# A nanobody against ribonuclease VapC

Our target was ribonuclease VapC from Rhodothermales.

Target sequence: MSVSAYLLDTGPLVALLNQRDRYHHWAVRTIDALEAPLLTCESVVSEAWFLVRRGGGNPLRLLELLHVLDVNVMPAWSPRLEAILRRYADRISVADASLLALAEAEKGRIVVTTDRDDFTVYRIHRRQVVPTLMPPD

Starting nanobody, numbered sequentially along the chain: EVQLVESGGGLVQTGDSLRLSCAASGSTVDLFDVAWFRQAPGKQRELVARVIILDLIDYADFAKVRFTISRDTAKQTVYLQMSSLRPEDTAVYYCAVREKRKWYWGQGTQVTVSS

Predicted complex (target, then binder):
Amino acid sequence: MSVSAYLLDTGPLVALLNQRDRYHHWAVRTIDALEAPLLTCESVVSEAWFLVRRGGGNPLRLLELLHVLDVNVMPAWSPRLEAILRRYADRISVADASLLALAEAEKGRIVVTTDRDDFTVYRIHRRQVVPTLMPPD
Amino acid sequence: EVQLVESGGGLVQTGDSLRLSCAASGSTVDLFDVAWFRQAPGKQRELVARVIILDLIDYADFAKVRFTISRDTAKQTVYLQMSSLRPEDTAVYYCAVREKRKWYWGQGTQVTVSS
Repeated sequence: MSVSAYLLDTGPLVALLNQRDRYHHWAVRTIDALEAPLLTCESVVSEAWFLVRRGGGNPLRLLELLHVLDVNVMPAWSPRLEAILRRYADRISVADASLLALAEAEKGRIVVTTDRDDFTVYRIHRRQVVPTLMPPD
Repeated sequence: EVQLVESGGGLVQTGDSLRLSCAASGSTVDLFDVAWFRQAPGKQRELVARVIILDLIDYADFAKVRFTISRDTAKQTVYLQMSSLRPEDTAVYYCAVREKRKWYWGQGTQVTVSS
């Protein structure tokens, strides 16, 4: 199965911008090596912006990062997204739901995340765990 | 469009130090991903040092102890400090910047180390 794109979650984006993040080295090496298009969505960017600022960093560096990596910020609001939000209403963030919706919309999309616990629970097509790329345990 | 101009190359003796400079213009980011490469006659271009996505620095084995990559974002300049130079360091040295996942290259500067 060929990879059509990588969907970047909040964790990897924040990790790239903070040398002290425990996943910093993993995120840099992993994302630098990816050859398919890099995608994300506004809800993820919003989350990353907030977390970078709260952590004392400069959130404008997030904008530079998205440019350097040529990340496409995709529209994610859709009936798929709304269905996912209803299915997992008491535990899912809009950012996670948006990535699931984008992953369900096209085959070969892989979610890049540091949040193993949540992404092992969520299902696309009502049955399948979304394909993920995560740091080792 | 990103444009890069290297300077500081020349003829030096074994054991000497040399600092290469690379002036960057036209970049929309502050030198997020920059590198030095070199190419000796008859050989393929090889990495010397790279700042990968902001702050992680990767050095070739031959460069780890003797060379230092650095940046001055206010001056939009990339540096390569080379010390303990050896004849095998003789090459054209190229500055490179990665922006939107594409490499932009300078024209190169010749470094020649005599015995």

Every structure and binding change described here was predicted by computation, not observed in an experiment.

## CDR3 and the target's loops

We began with R101Q, in the binder's CDR3. R101 hydrogen-bonded to the backbone of target L34 and A36, packed against L38, L69 and D70, and made a backbone-to-backbone hydrogen bond with V68. There was reason to expect that this substitution would make binding far weaker. The mutant could not be placed reliably on the target. Glutamine is shorter and uncharged, so it probably could not replace arginine's reach to the loop backbone.

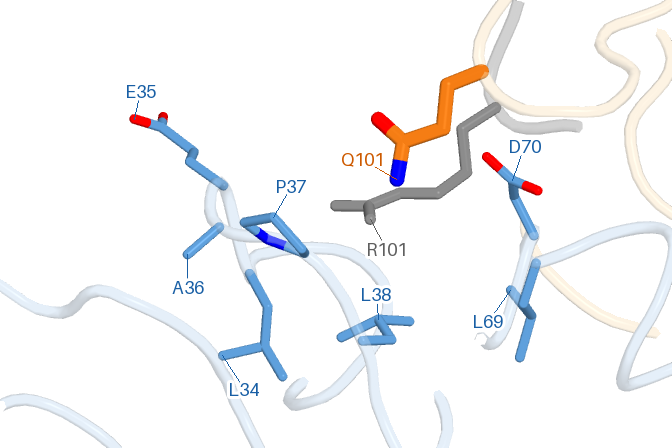
R101Q beside target L34 to L38, L69 and D70, with the old side chain gray, the new one orange and the target blue. Each close-up shows one of several predicted models, with close polar atoms joined by dashes; the text follows the consensus of the predictions, so the two can differ.

R101N put a still shorter amide in place of the same loop-contacting arginine. With it, the binder plausibly bound far worse, in the model's estimate. Again no dependable pose emerged, consistent with a need for length and positive charge here.

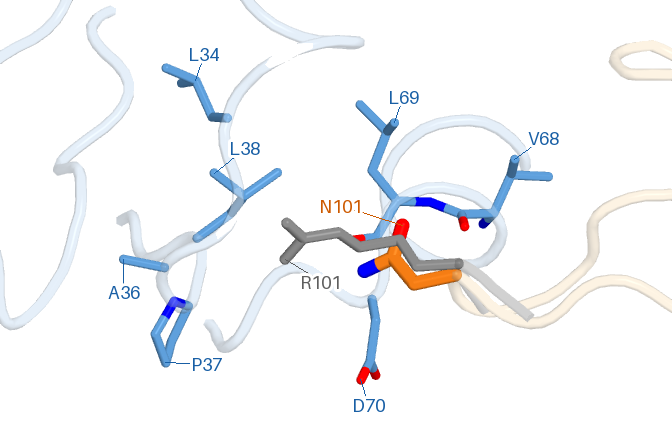
R101N laid onto the parent's pose, near target L34, A36, L38, L69 and D70.

Next came L56I/R98K/R101Q. Besides R101, this changed CDR2's L56, which lay against target H25, V28 and R29, and CDR3's R98, which formed a salt bridge with target D32. The prediction was much looser binding. The pose was uncertain, and since R101Q alone had done similar damage, we learned little about its companions.

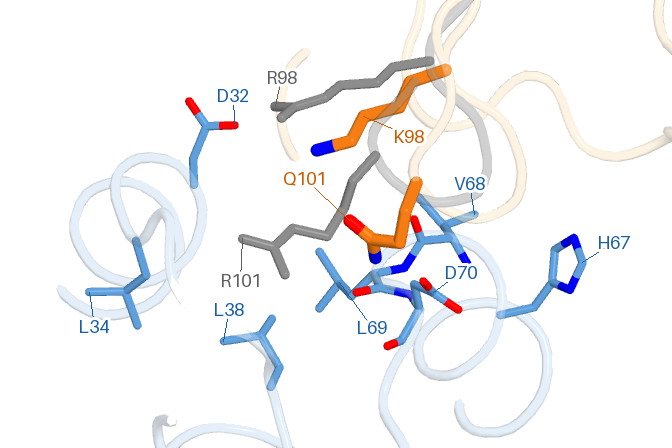
R101Q and R98K laid onto the parent's pose, near target D32, L34, L38 and H67 to D70.

## CDR1 and CDR2 along the helices

F32H changed a CDR1 phenylalanine that rested on target E64, L65 and V68. It was expected to weaken binding. The model found no convincing pose; perhaps the smaller, more polar ring filled this largely hydrophobic spot less well.

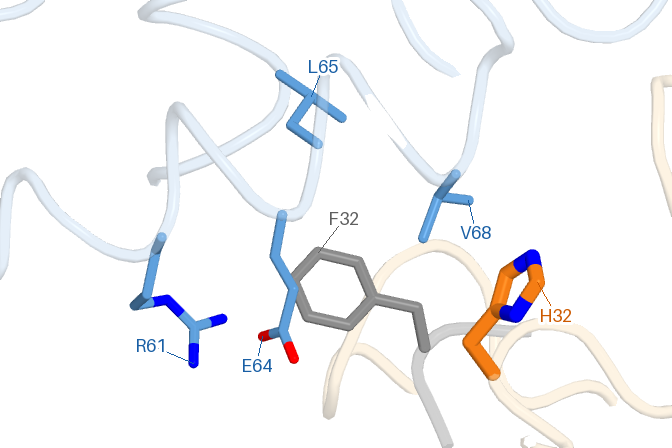
F32H with target R61, E64, L65 and V68.

L54M/L56I/R101Q altered binder L54, which touched target L17, along with L56 on the neighboring helix and R101 at the loop. Its predicted effect was to reduce affinity. No trustworthy contacts were available to explain this, although losing R101 was the obvious suspect.

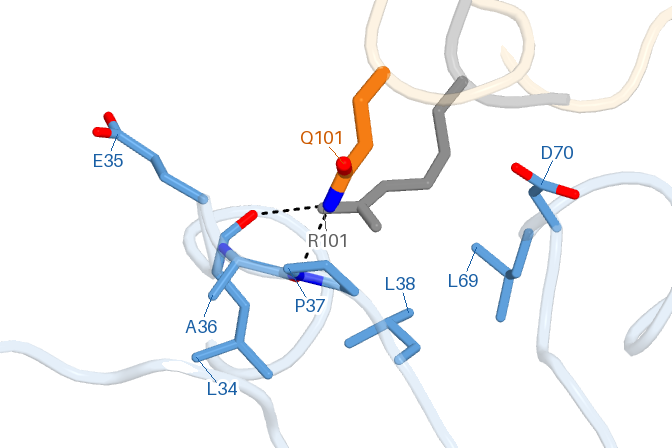
R101Q from this mutant, with target L34 to L38, L69 and D70.

F32N/R50S/L54V replaced the binder's ring on target E64, L65 and V68, its CDR2 arginine paired with target D32, and its leucine against target L17. We had reason to expect far weaker binding. The pose was unresolved. All three side chains had shrunk and a charge was gone, but we could not apportion the loss among them.

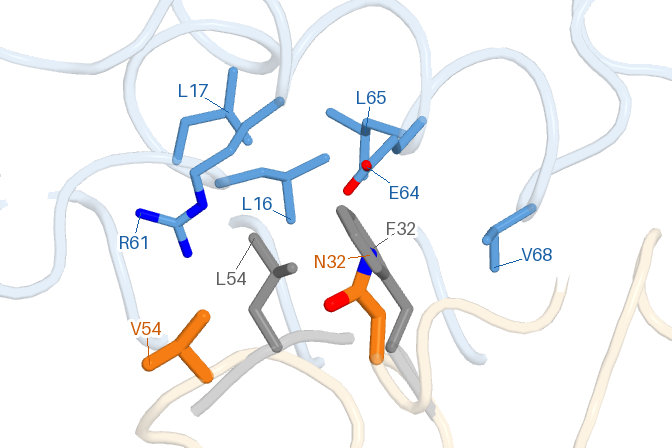
L54V and F32N laid onto the parent's pose, near target L16, L17, R61, E64, L65 and V68.

## CDR2 and CDR3 at opposite sides of the site

In L54Y/D55S/K100Q, the outgoing L54 touched target L17, and D55 touched target Q19. Binder K100 packed against target H67 and D70, formed a salt bridge with D70, and bonded backbone to backbone with V68. With these substitutions, the computed binding was better, and this mutant became the parent sequence.

Y54 only grazed target Q19 and R61, while S55 stayed against Q19 and added a hydrogen bond to H24. Q100 kept the packing and the backbone bond without the salt bridge, and binder E99 stopped packing on target H67. The serine's new bond may have helped, but no substitution was tested alone.

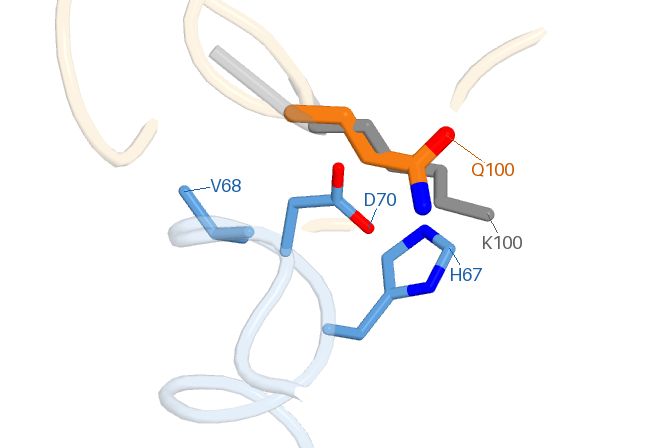
K100Q with target H67, V68 and D70.

On this new parent we saw R101Q again. Here the arginine bonded to the backbone of target L34 and A36 and leaned on L38 and L69. The mutant was predicted to bind far more loosely. This time there was a pose to inspect: Q101 merely brushed target A36, L38, V68 and L69. The bonds to the loop were gone, supporting the idea that glutamine fell short.

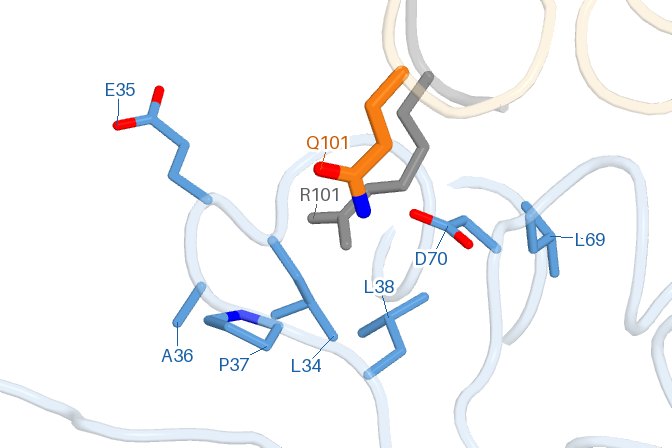
R101Q with target L34 to L38, L69 and D70.

Then L56I appeared on its own, changing the leucine that lay across target H25, V28 and R29. It was expected to improve binding, and it joined the parent sequence. I56 packed on H25 and V28 with no new partner, so the contacts did not explain the gain. Isoleucine branches closer to the backbone, which might have suited this helix surface.

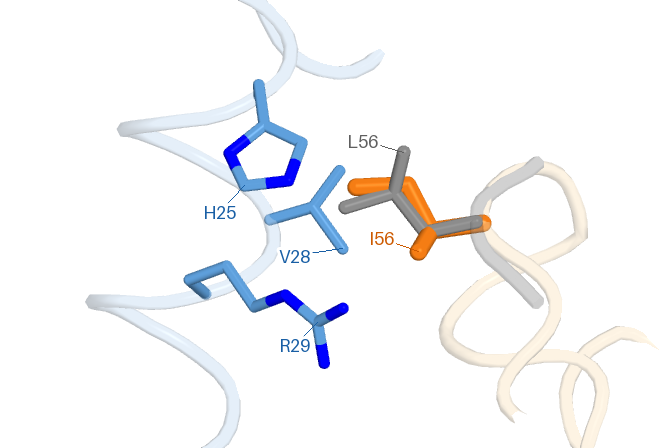
L56I with target H25, V28 and R29.

E99L replaced a CDR3 glutamate that hydrogen-bonded to target H67. The model called it affinity-enhancing, and it too was carried forward. L99 packed on target V68, while binder V29 lost its contact there. Binder Y54 gained packing on target H24, and Q100 gained a hydrogen bond to the backbone of H67. Leucine probably suited the valine's hydrophobic surface, and it also removed a negative charge from a region that included target E64 and D70.

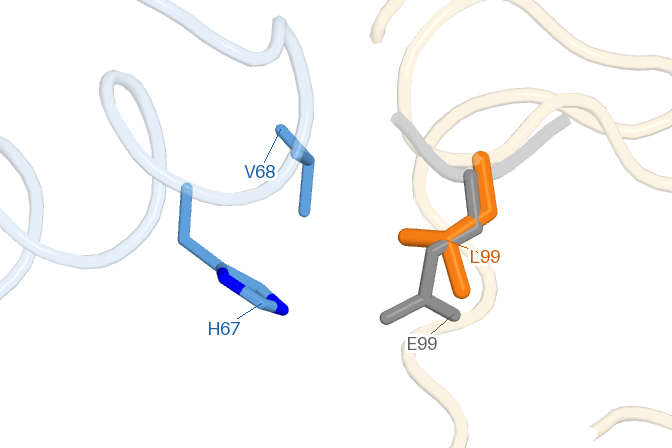
E99L with target H67 and V68.

## CDR3, target D32 and the adjoining loop

R98K/L99G/R101Q changed the binder residues that formed a salt bridge with target D32, covered V68 and held the L34 and A36 backbone, respectively. There was reason to expect much weaker binding. K98 preserved the bridge, but G99 made no lasting contact and Q101 scarcely reached target E35 and A36.

Elsewhere, binder D30 picked up target V68, I53 lost L69, and Y54 lost the packing on L16 and the bond to the L17 backbone that it had in the parent. Stripping contacts from both 99 and 101 may have unsettled the wider interface.

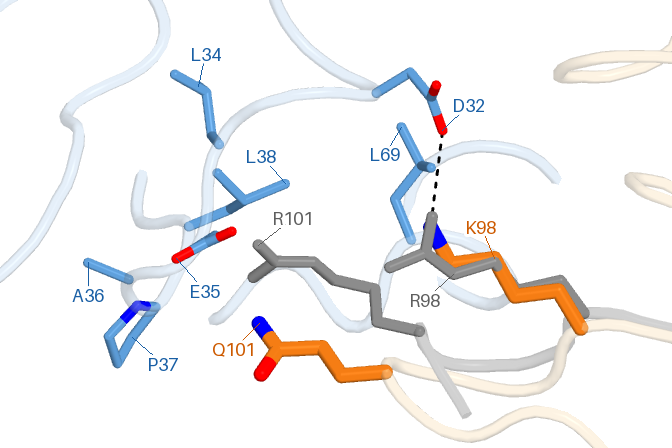
R101Q and R98K with target D32, L34 to L38 and L69.

R98K alone then changed only the CDR3 partner of target D32. With lysine there, the modelled binder held on about equally well, and the parent sequence kept its arginine. The salt bridge survived, suggesting that either positive side chain could serve. Compare position 101, where none of the neutral replacements so far had sufficed.

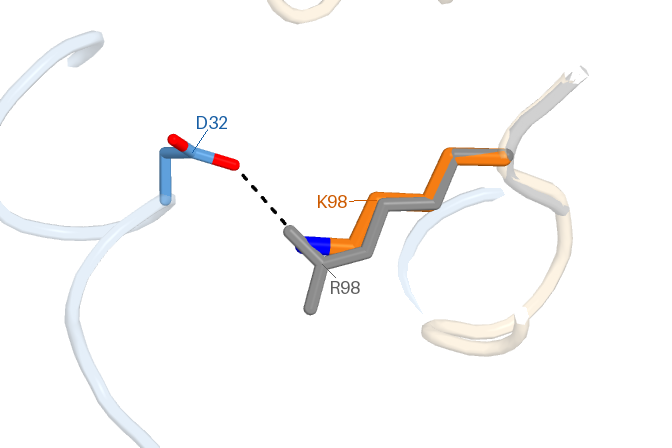
R98K with target D32.

R101Q came up on the current parent too, where arginine still bonded to target L34 and A36 and packed on L38 and L69. The prediction was looser binding. Q101 made only glancing contacts with those residues and V68. Binder I53 traded target L69 for L16, and Y54 lost H24. The missing loop bonds were again the likely cause.

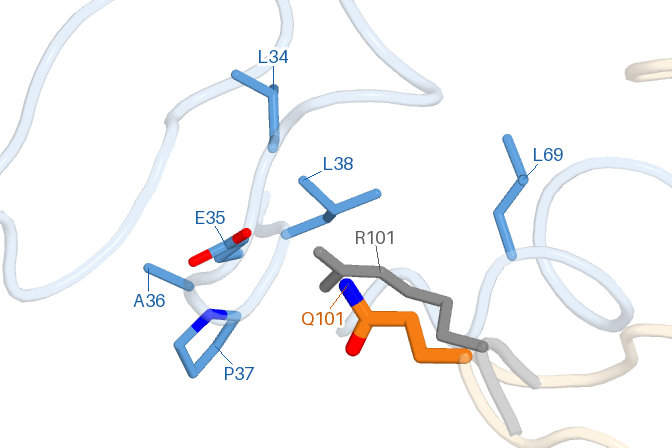
R101Q with target L34 to L38 and L69.

D33T/I53L/R101Q combined that substitution with changes to binder D33, which sat near the like-charged target D32, and binder I53, which packed on target V28 and L69. The combination was expected to weaken binding. Q101 managed a hydrogen bond to the A36 backbone, but T33 hardly touched D32, and L53 only skimmed L16, V68 and L69.

Binder L31 gained packing on target E64 and L65, R50 came near the like-charged R29, and Y54 lost its hold on L16 and L17. Any relief from removing the acidic D33 was apparently outweighed.

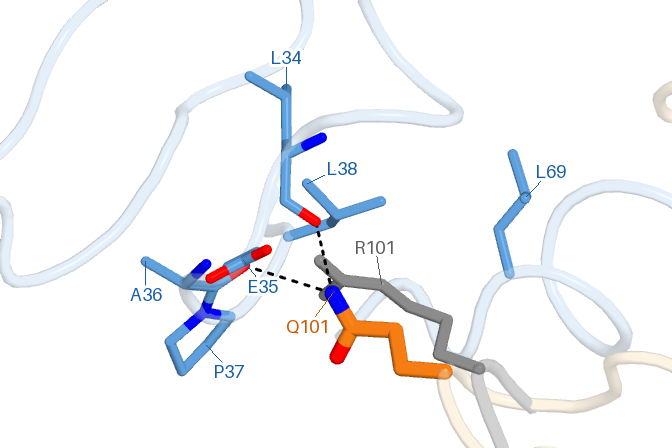
R101Q from this mutant, with target L34 to L38 and L69.

R101I offered a hydrophobic side chain where arginine both packed on target L38 and L69 and bonded to the loop. Its computed effect was a large loss of affinity. No reliable pose was found. Isoleucine is short and its side chain cannot donate hydrogen bonds, so hydrophobic character alone seemed insufficient.

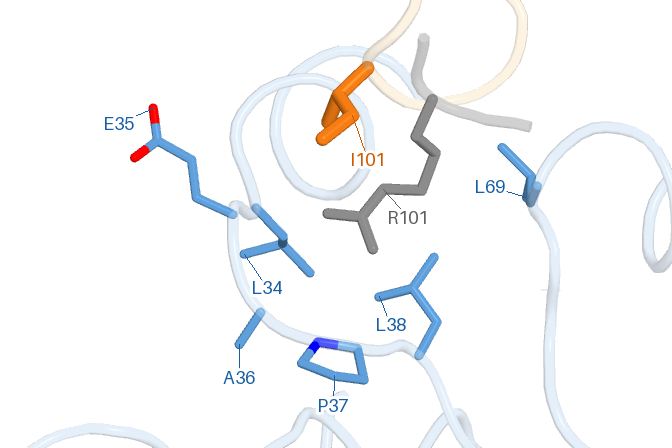
R101I with target L34 to L38 and L69.

## Back along the helices

F32L replaced the CDR1 ring, which in this parent rested on target V68. Here we had reason to expect far weaker binding. L32 touched target E64 and V68, but the whole pose shifted. Binder I52 left target V28 and D32, and binder D33 moved away from D32. Meanwhile Y54 met target R61, the S55 backbone bonded to Q19, and I56 met H24. Taken with F32H, this suggested that phenylalanine's size and shape helped seat the binder.

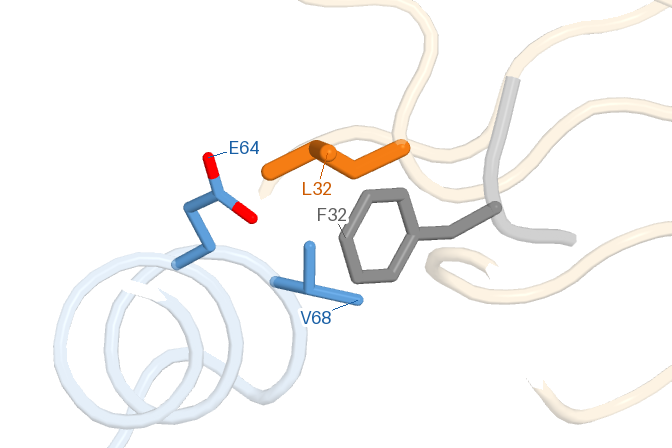
F32L with target E64 and V68.

D58W/R98N/Q100W replaced binder D58, in a salt bridge with target R29, and R98, in another with target D32. It also replaced Q100, which packed on target H67 and D70 and bonded to the backbone of H67 and V68. With all three, the binder plausibly bound far worse, by the model's account. It had no well-defined pose. Lost charge pairing and the bulk of the tryptophans were both possible causes.

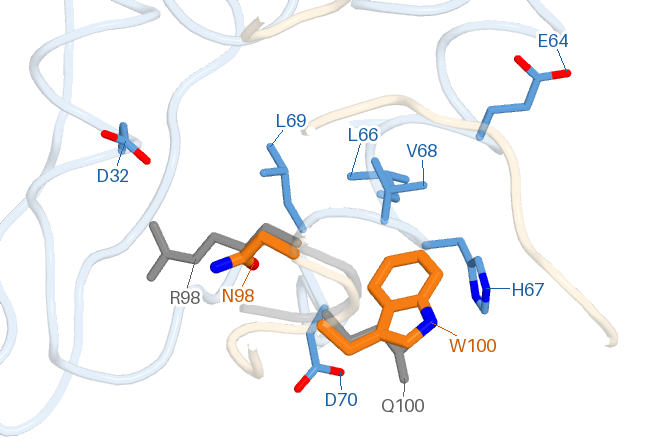
Q100W and R98N laid onto the parent's pose, near target D32, E64 and L66 to D70.

I56V trimmed an isoleucine that, in the current parent, contacted target H25, V28 and R29. The mutant was predicted to bind much like the parent sequence, which stayed unchanged. V56 kept H25 and V28 and lost R29. That last contact seemed dispensable, and valine shared isoleucine's branching near the backbone.

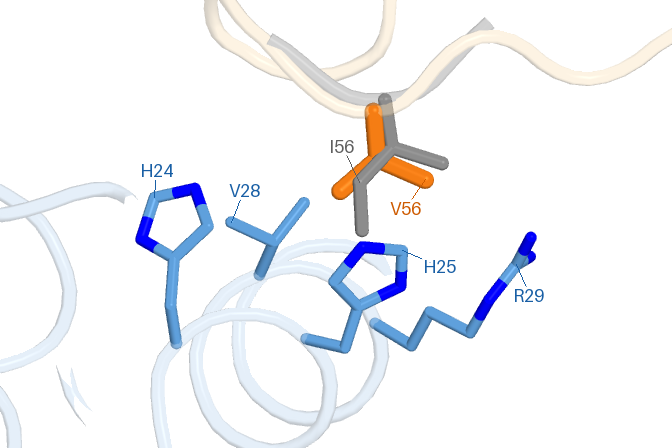
I56V with target H24, H25, V28 and R29.

## What this surface asked of a binder

The best design overall carried L54Y/D55S/L56I/E99L/K100Q. It was predicted to bind far better than the starting nanobody, with a confidently modelled interface.

Final sequence: EVQLVESGGGLVQTGDSLRLSCAASGSTVDLFDVAWFRQAPGKQRELVARVIIYSIIDYADFAKVRFTISRDTAKQTVYLQMSSLRPEDTAVYYCAVRLQRKWYWGQGTQVTVSS

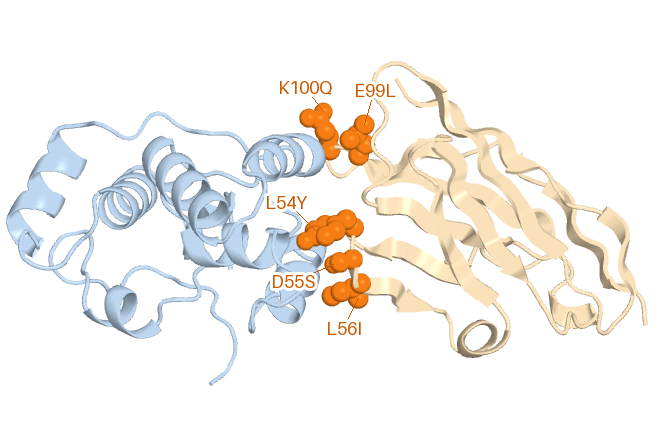
The final complex, with the target pale blue, the binder pale orange and the side chains that differ from the start as orange spheres.

The predictions favored arginine at binder position 101, long enough to bond to the backbone of target L34 and A36 while packing on L38 and L69. Around target V68, they favored phenylalanine at 32 and leucine at 99, with Q100 bonding to the backbone of H67 and V68. Against target H25 and V28, isoleucine or valine suited position 56.

Target D32 paired with binder R50 and with either arginine or lysine at 98, while target R29 paired with binder D58. These salt bridges looked worth keeping, though none was removed alone. Y54 and S55 covered target L16, L17, Q19 and H24 in the final model, but were favored only as a set with Q100.

The predictions argued against shorter, neutral side chains at 101, against histidine or leucine at 32, and against combinations that gave up the salt bridges to target D32 and R29.